# Replacing side chains on a minibinder for an XRE family regulator

The surface this binder covered on its target, an XRE family transcriptional regulator, was mostly helical. It ran from a leucine near the N-terminus, past a tyrosine, along a hydrophobic strip bordered by acidic residues, to a polar corner where a helix gave way to a loop.

Target sequence: MISNLIKNDIERNPRMKRTYQDQDEALEFAMAVVKLRDELGWSQRKLADALGKPQSTIARIENGDSKPNLDTMEAIARVTNKQLKIAYI

Starting binder, 90 residues: SRKALEKLARSVAKRLRKAMKKIRGQPKIVARLEGIIERTLKNPSFPLVMALFALTRLINEGPSPEELEEIVSEAEELVEEEEAIAAENQ

The two are predicted to dock like this:
């Protein structure tokens, strides 16, 4: 569902459609990672340690500040014993 | 989940408040944006979190006062819509 705020911004600047799609995806990933940590009872530090990455990397993902690359998404699935599913839609 | 959405809303609200420093000379608009933030944090939703992101970007672009009034009004409409949806689901 796209608000009038976002629709109107895209009408003025059609290239913003990709930016909002990227942000939507980043927020979806952020929510998924927060939910996963909560289910496991893991801190951001514990997840970062399991991945061999700085805690700030996890914080940026969870804040929606960066979309993780595929390698990071796969690593998260591996260390949490989850399956990563990907589809083009 | 509700917990993940609440955390994300707080993060984006913090970024929006930082951007609002650029328009502190427009105190009525700042007060309305604070209201949008408070209402979003009380009843967060994915569309509202996306709206806070969009507001942050638009404010950082240096809109005219007329453009700023328009985007704030559009965000207020979304808050009202999302609150109405939440009230129906009680």
């Amino acid at each position: 569902m796209i608000s009038n705020l976002i629709k109107n911004d895209i009408e003025r600047n059609p290239r913003m459609k990709r930016t909002y799609q990227d942000q939507d995806e980043a927020l979806e990933f952020a929510m998924a990672v927060v939910k996963l940590r909560d289910e496991l009872g893991w801190s951001q530090r514990k997840l970062a340690d399991a991945l061999g990455k700085p805690q700030s990397t996890i914080a940026r993902i969870e804040n929606g500040d960066s979309k993780p690359n595929l390698d990071t998404m796969e690593a998260i699935a591996r260390v949490t014993n989850k399956q990563l599913k990907i589809a083009y839609i | 989940s509700r917990k993940a959405l609440e955390k994300l809303a707080r993060s984006v609200a913090k970024r929006l408040r930082k951007a609002m420093k650029k328009i502190r000379g427009q105190p009525k608009i700042v007060a309305r944006l604070e209201g949008i933030i408070e209402r979003t944090l009380k009843n967060p939703s994915f569309p509202l979190v996306m709206a806070l992101f969009a507001l942050t970007r638009l404010i950082n672009e240096g809109p005219s006062p007329e453009e700023l009034e328009e985007i704030v009004s559009e965000a207020e409409e979304l808050v009202e819509e999302e609150e109405a949806i939440a009230a129906e689901n009680q």

The binder's first helix lay across the target's strip (L27, A30, M31 and V34) and reached its polar corner (E62, N63 and D65). Helix 3 stretched from target M31 past Y20 to L5, where helix 4 joined it.

A script chose the replacements, and each mutant was compared with the incumbent, the best design up to that point. All structures and binding effects here were computed rather than measured, and they could be mistaken.

## S11→V + F46→L

Binder S11, on helix 1, rested against target N63, while F46, on helix 3, spread over target D24, L27, E28 and M31. Swapped into the starting design, valine and leucine boosted predicted binding, and this mutant became the incumbent.

V11 stayed against N63, L46 touched only the hydrophobic L27 and M31, and binder S1 met target K35. Valine may have offered better packing than serine, or leucine a neater fit, but this pair alone could not say which.

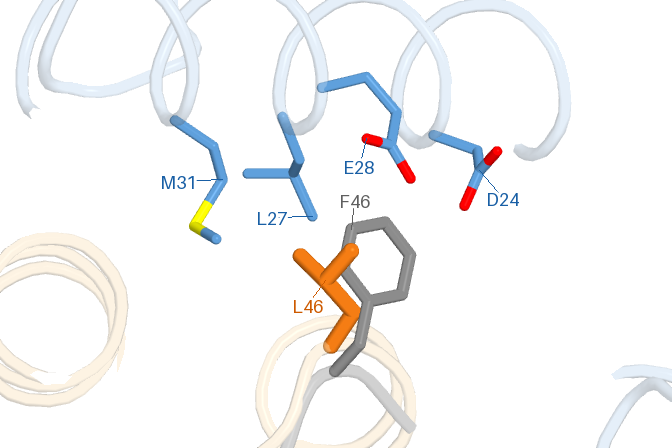
F46→L beside target D24, L27, E28 and M31, with the old side chain in gray, the new one in orange and target residues in blue. The close-ups each come from a single predicted structure, whose polar contacts are dashed; some don't hold up in repeat predictions, and the text doesn't count them.

## V12→K

Binder V12 had no lasting contact with the target. Introducing lysine there increased the predicted affinity, and the replacement was carried forward.

K12 donated a hydrogen bond to the backbone of target N63. A longer side chain with a polar tip probably reached an acceptor that valine could not use.

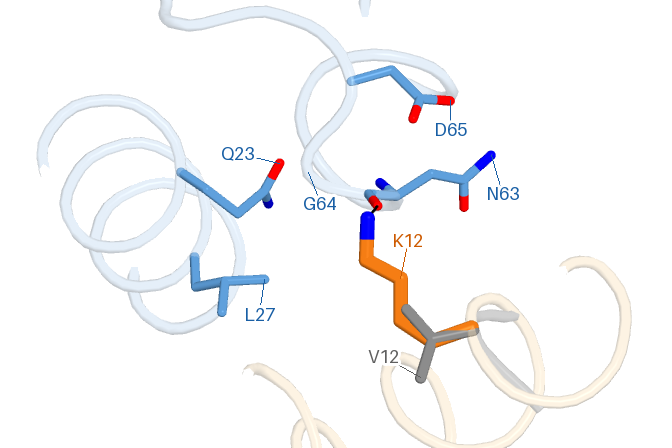
V12→K with target Q23, L27, N63, G64 and D65.

## L46→Y + A51→R

On helix 3, L46 lay against target L27 and M31, and A51 only grazed target L5. According to the structural model, tyrosine and arginine at these positions greatly decreased binding. The incumbent stayed.

Y46 hydrogen-bonded to the side chain and backbone of target D24, R51 still hardly reached L5, and binder V49 lost target L27. These contacts did not explain so large a drop. A bulky, charged arginine may have been hard to accommodate among hydrophobic neighbors, though tyrosine could also have contributed.

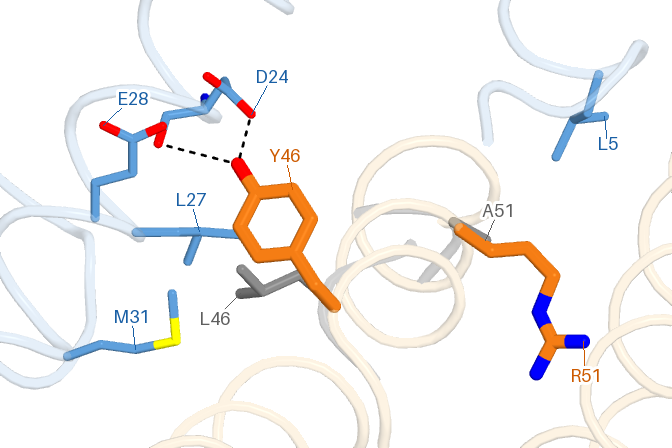
L46→Y + A51→R with target L5, D24, L27, E28 and M31.

## L8→M + E77→V

Binder L8 nestled among target L27, A30, M31 and N63, whereas E77, on helix 4, just brushed target N4. In the computational screen, the methionine and valine pair was predicted to weaken binding, and it was dropped.

M8 kept only L27 and M31, and V77 made no stable contact. Binder K12 also lost its bond to N63, and K3 its salt bridge to target D38. Branched leucine plausibly filled this spot better than flexible methionine.

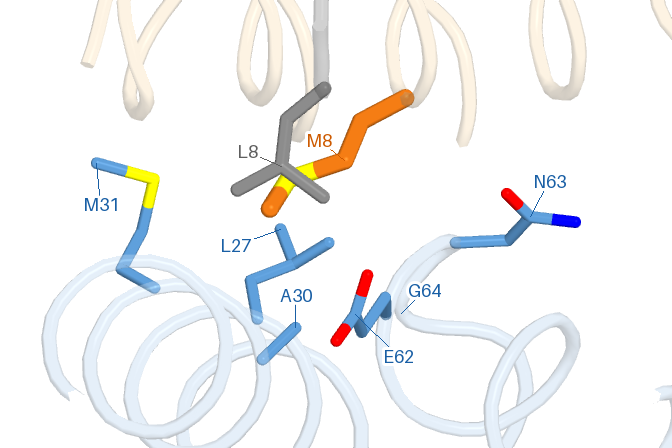
L8→M among target L27, A30, M31 and N63.

## R57→L + E74→D

Binder R57 leaned on target M16 and T19, and E74 touched target L5 while hydrogen-bonding to N8. Placed in the incumbent, leucine and aspartate made little difference to modelled binding, so neither was kept.

L57 nearly lost touch with M16 and T19, but the shorter D74 preserved the N8 bond, and binder K12 gained one to target Q23. Either the arginine's packing mattered little, or small gains and losses cancelled.

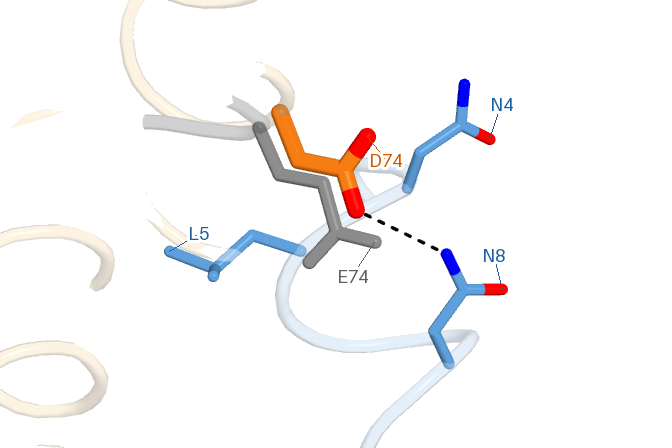
E74→D next to target N4, L5 and N8.

## A4→M + R15→Q

Near opposite ends of helix 1, A4 sat against target M31 and V34, and R15 formed a salt bridge with target D65. Introducing methionine and glutamine lowered the computed affinity, leaving the incumbent in place.

M4 extended to target K35, Q15 hydrogen-bonded to D65, and binder K12 took over the salt bridge. However, binder L8 lost target A30, and K3 lost its pairing with target D38. Bulk at position 4 may have nudged the helix, although removing the charge at 15 could also have cost something.

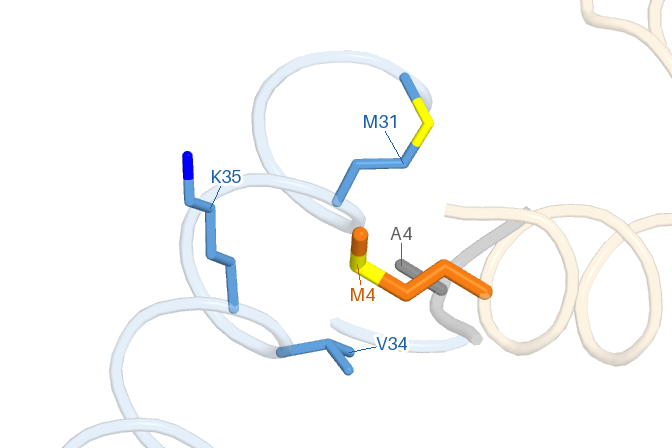
A4→M against target M31, V34 and K35.

## L46→F

This mutant restored phenylalanine at binder position 46, where leucine touched target L27 and M31. In the structural model, binding was essentially unaffected, and L46 was retained.

The ring regained target D24 and E28 to no evident benefit, perhaps because acidic side chains offer a nonpolar ring little. The tie also suggested that S11→V had supplied the first mutant's gain.

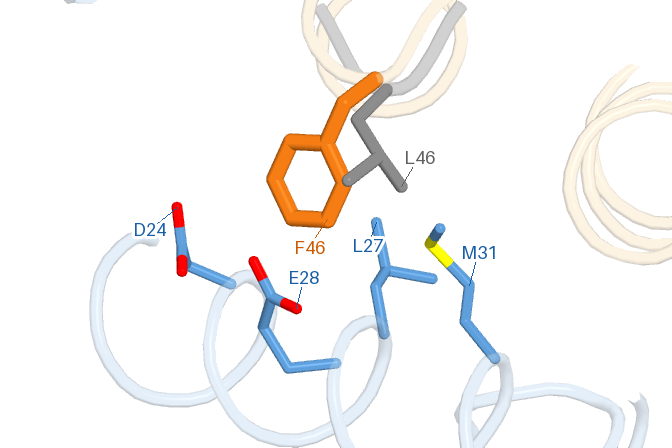
L46→F with target D24, L27, E28 and M31.

## K7→H + K12→H

Binder K7 touched target V34 and formed a salt bridge with E62, but also sat near the target's positively charged R37. K12 bonded to the backbone of target N63. The screen predicted that histidines at both positions would strengthen binding, and this mutant became the incumbent.

H7 hydrogen-bonded to N63 and the E62 backbone, and H12 preserved the N63 backbone bond, although binder L46 slipped off target L27. Mostly neutral histidine probably eased the repulsion from R37 while still satisfying the polar corner. Neither replacement was tested alone.

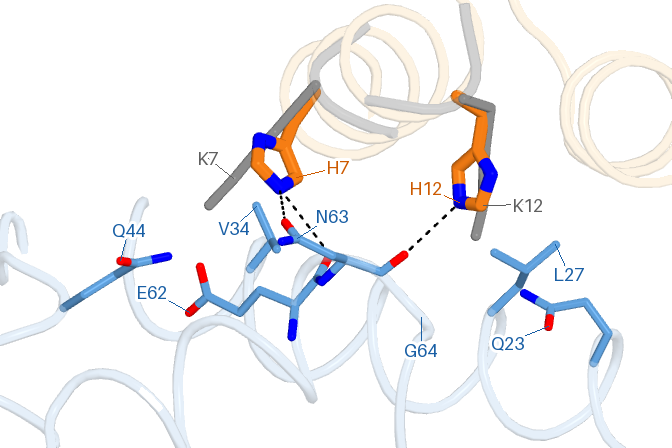
K7→H + K12→H with target residues including V34, E62, N63 and G64.

## K3→I + L46→H

Binder K3 was paired with target D38, and L46 now touched only target M31. Introducing isoleucine and histidine left the expected affinity about the same, and the incumbent held.

I3 lay against D38 without the charge pairing. H46 hydrogen-bonded to target D24 and E28 while contacting L27 and M31. The new polar bonds may have offset the lost salt bridge, or neither may have counted for much.

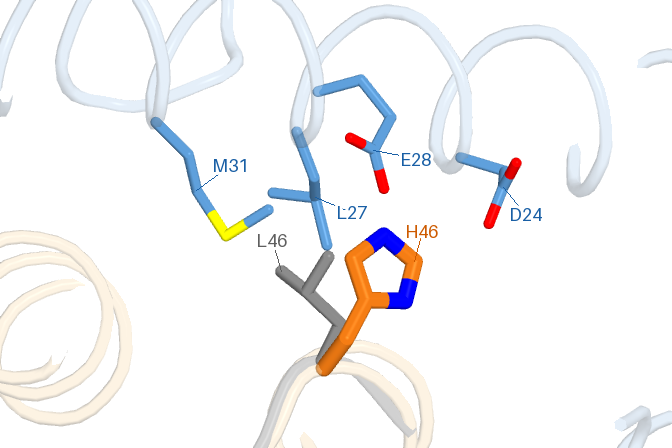
L46→H beside target D24, L27, E28 and M31.

## R15→K + K28→T

Binder R15 bridged to target D65, while K28, on helix 2, had no steady partner on the target. According to the model, lysine and threonine left binding roughly where it was, so they were not adopted.

K15 maintained the salt bridge and T28 remained out of contact. Either positive side chain seemed able to serve D65.

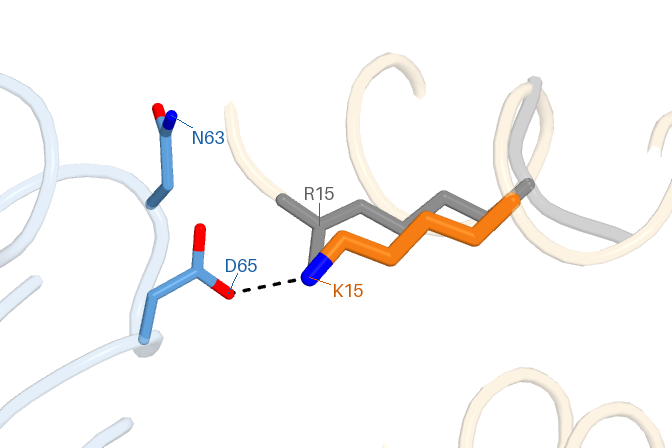
R15→K near target N63 and D65.

## L8→I + E74→R

Binder L8 contacted target L27, A30, M31 and N63, and E74 lay along target N4, L5 and N8, hydrogen-bonding to the last. Isoleucine and arginine were predicted in the screen to weaken binding, and were set aside.

I8 held only A30 and M31, R74 lost N8, and binder H7 lost its hydrogen bonds to the polar corner. Isoleucine branches closer to the backbone than leucine, which may have unsettled helix 1, but the charge reversal at 74 was an equally plausible cause.

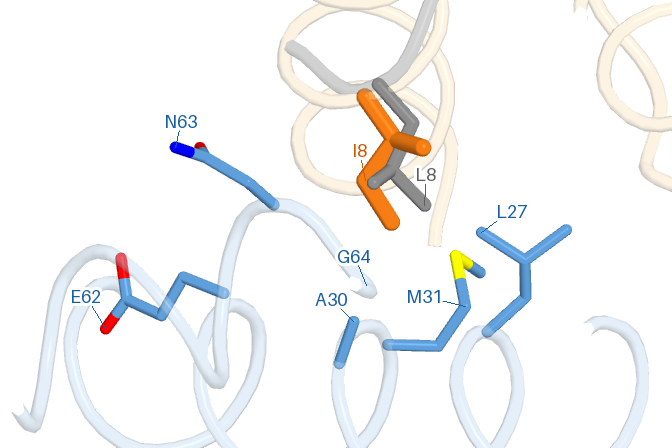
L8→I among target L27, A30, M31, E62 and N63.

## A51→M + A54→I

On helix 3, A51 skimmed target L5, and A54 fitted against target L5 and Y20. Swapped into the incumbent, the larger methionine and isoleucine impaired predicted binding, so both alanines stayed.

M51 now pressed on L5 and I54 added target I6, yet binder M50, F53 and L58 lost target I6, T19 and D9, respectively. The added volume probably propped the helix away from its other partners.

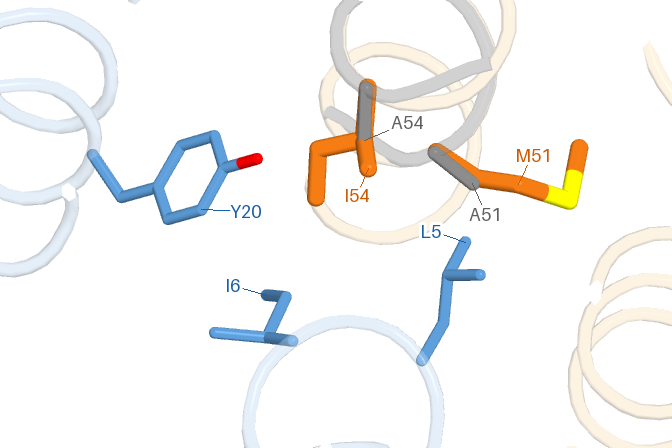
A51→M + A54→I against target L5, I6 and Y20.

## A4→V

The methyl group of binder A4 was tucked against target M31 and V34. Introducing valine alone decreased the modelled affinity, and alanine was kept.

V4 also reached target K35, but binder L8 lost target A30 and M31. The earlier mutant containing M4 had likewise separated L8 from A30, suggesting that a small residue at position 4 let the leucine one turn along settle in.

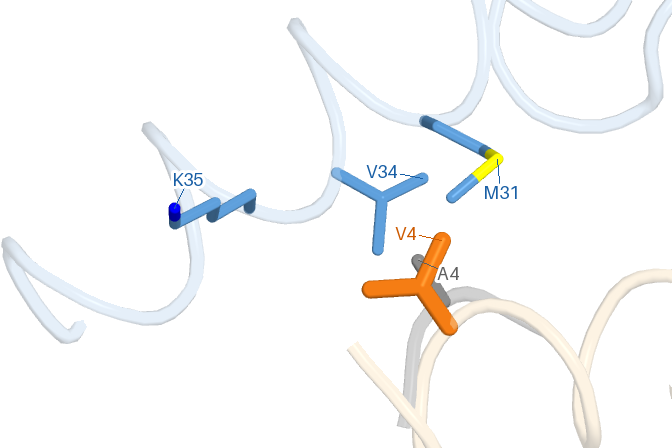
A4→V against target M31, V34 and K35.

## L58→F + L78→Y

Binder L58 touched target D9, and L78, on helix 4, touched target S3. The structural model indicated decreased binding with aromatic rings at these positions, and the incumbent remained.

F58 found no lasting contact, while Y78 kept S3 and added target L5. Binder A54 lost that leucine, and E77 lost a hydrogen bond to target N4. The rings may have shifted this end of the interface, at a cost that new salt bridges from binder E70 and E74 to target R12 did not cover.

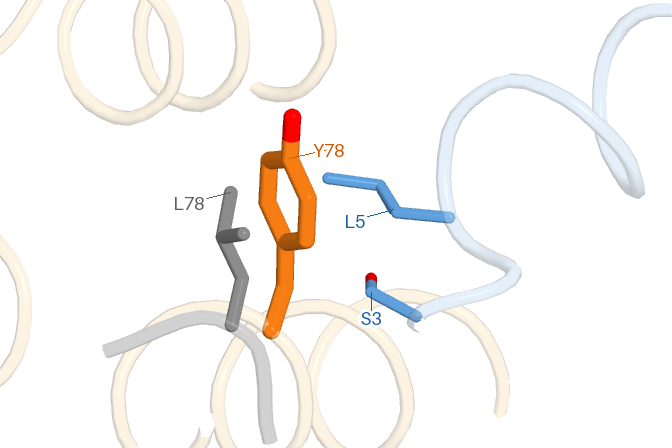
L78→Y beside target S3 and L5.

## L8→A + E74→D

This mutant shortened binder L8, which spanned target L27, A30, M31 and N63, and E74, which met target N4, L5 and N8. The computational screen predicted weaker binding, and the pair was discarded.

A8 scarcely reached even L27, and binder H7 lost its bond to the backbone of target E62. D74 still bonded to N8. Since aspartate had been tolerated in an earlier pair, the missing leucine was the likelier cause.

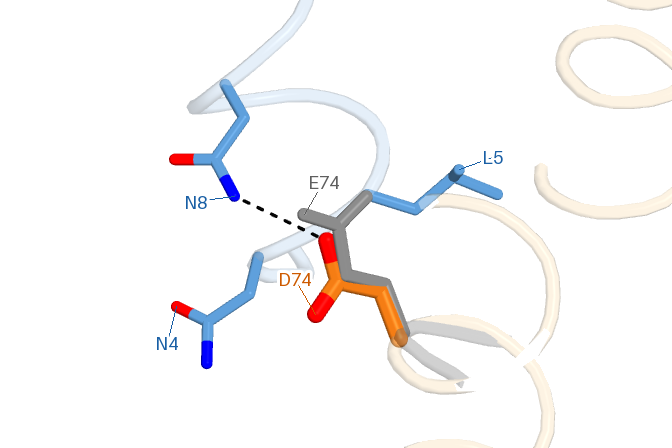
E74→D with target N4, L5 and N8.

## F53→S + A75→N

Binder F53 covered target T19, Y20 and Q23, while A75 made only glancing contact with target L5. Built into the incumbent, serine and asparagine impaired computed binding and were not kept.

S53 retained just a faint touch on Q23, N75 remained marginal, and binder A54 and L58 lost target L5 and D9, respectively. Losing the broad aromatic surface was the simplest explanation, though asparagine is also a poor helix former.

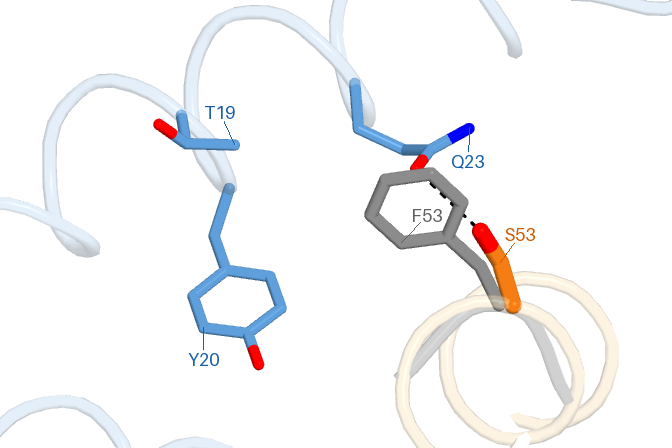
F53→S facing target T19, Y20 and Q23.

## The top-ranked design: K7→H + S11→V + V12→H + F46→L

The best design overall was the double-histidine mutant, which also carried V11 and L46. Its predicted binding was far better than the start's, and its interface was modelled with confidence.

Final sequence: SRKALEHLARVHAKRLRKAMKKIRGQPKIVARLEGIIERTLKNPSLPLVMALFALTRLINEGPSPEELEEIVSEAEELVEEEEAIAAENQ

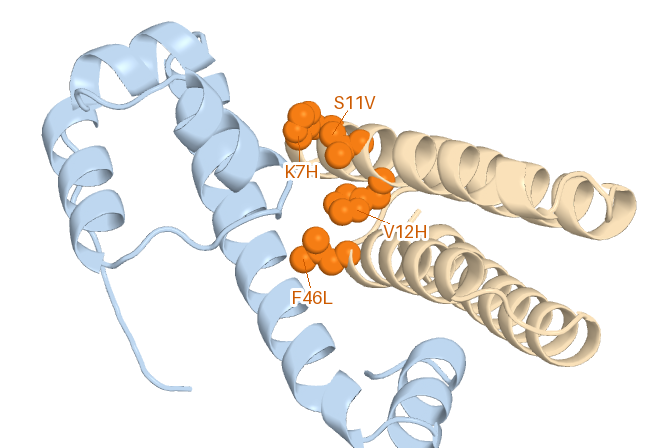
The whole final complex, with the target in pale blue, the binder in pale orange and side chains that differ from the start as orange spheres.

## What this target wants from a binder

The predictions favored a close fit of helix 1 on the target's hydrophobic strip, with leucine at binder position 8 and a small alanine at 4. At the polar corner they favored valine at 11, hydrogen-bonding histidines at 7 and 12, and a positive residue at 15 facing target D65.

On helices 3 and 4, the best-ranked designs kept an aromatic F53 against target Y20, alanines at 51 and 54 near target L5, leucines at 58 and 78, and an acidic residue at 74 bonded to target N8. Binder position 46 was more permissive, accepting leucine, phenylalanine and, in one pair, histidine.

Most replacements came in pairs, so individual blame remained tentative. With that caveat, the predictions argued against reshaping binder L8, placing a positive charge near target R37, stripping the ring from position 53 or reversing the charge at 74. They also disfavored extra bulk at 4, 51, 54, 58 and 78, where larger side chains repeatedly came with lost contacts nearby.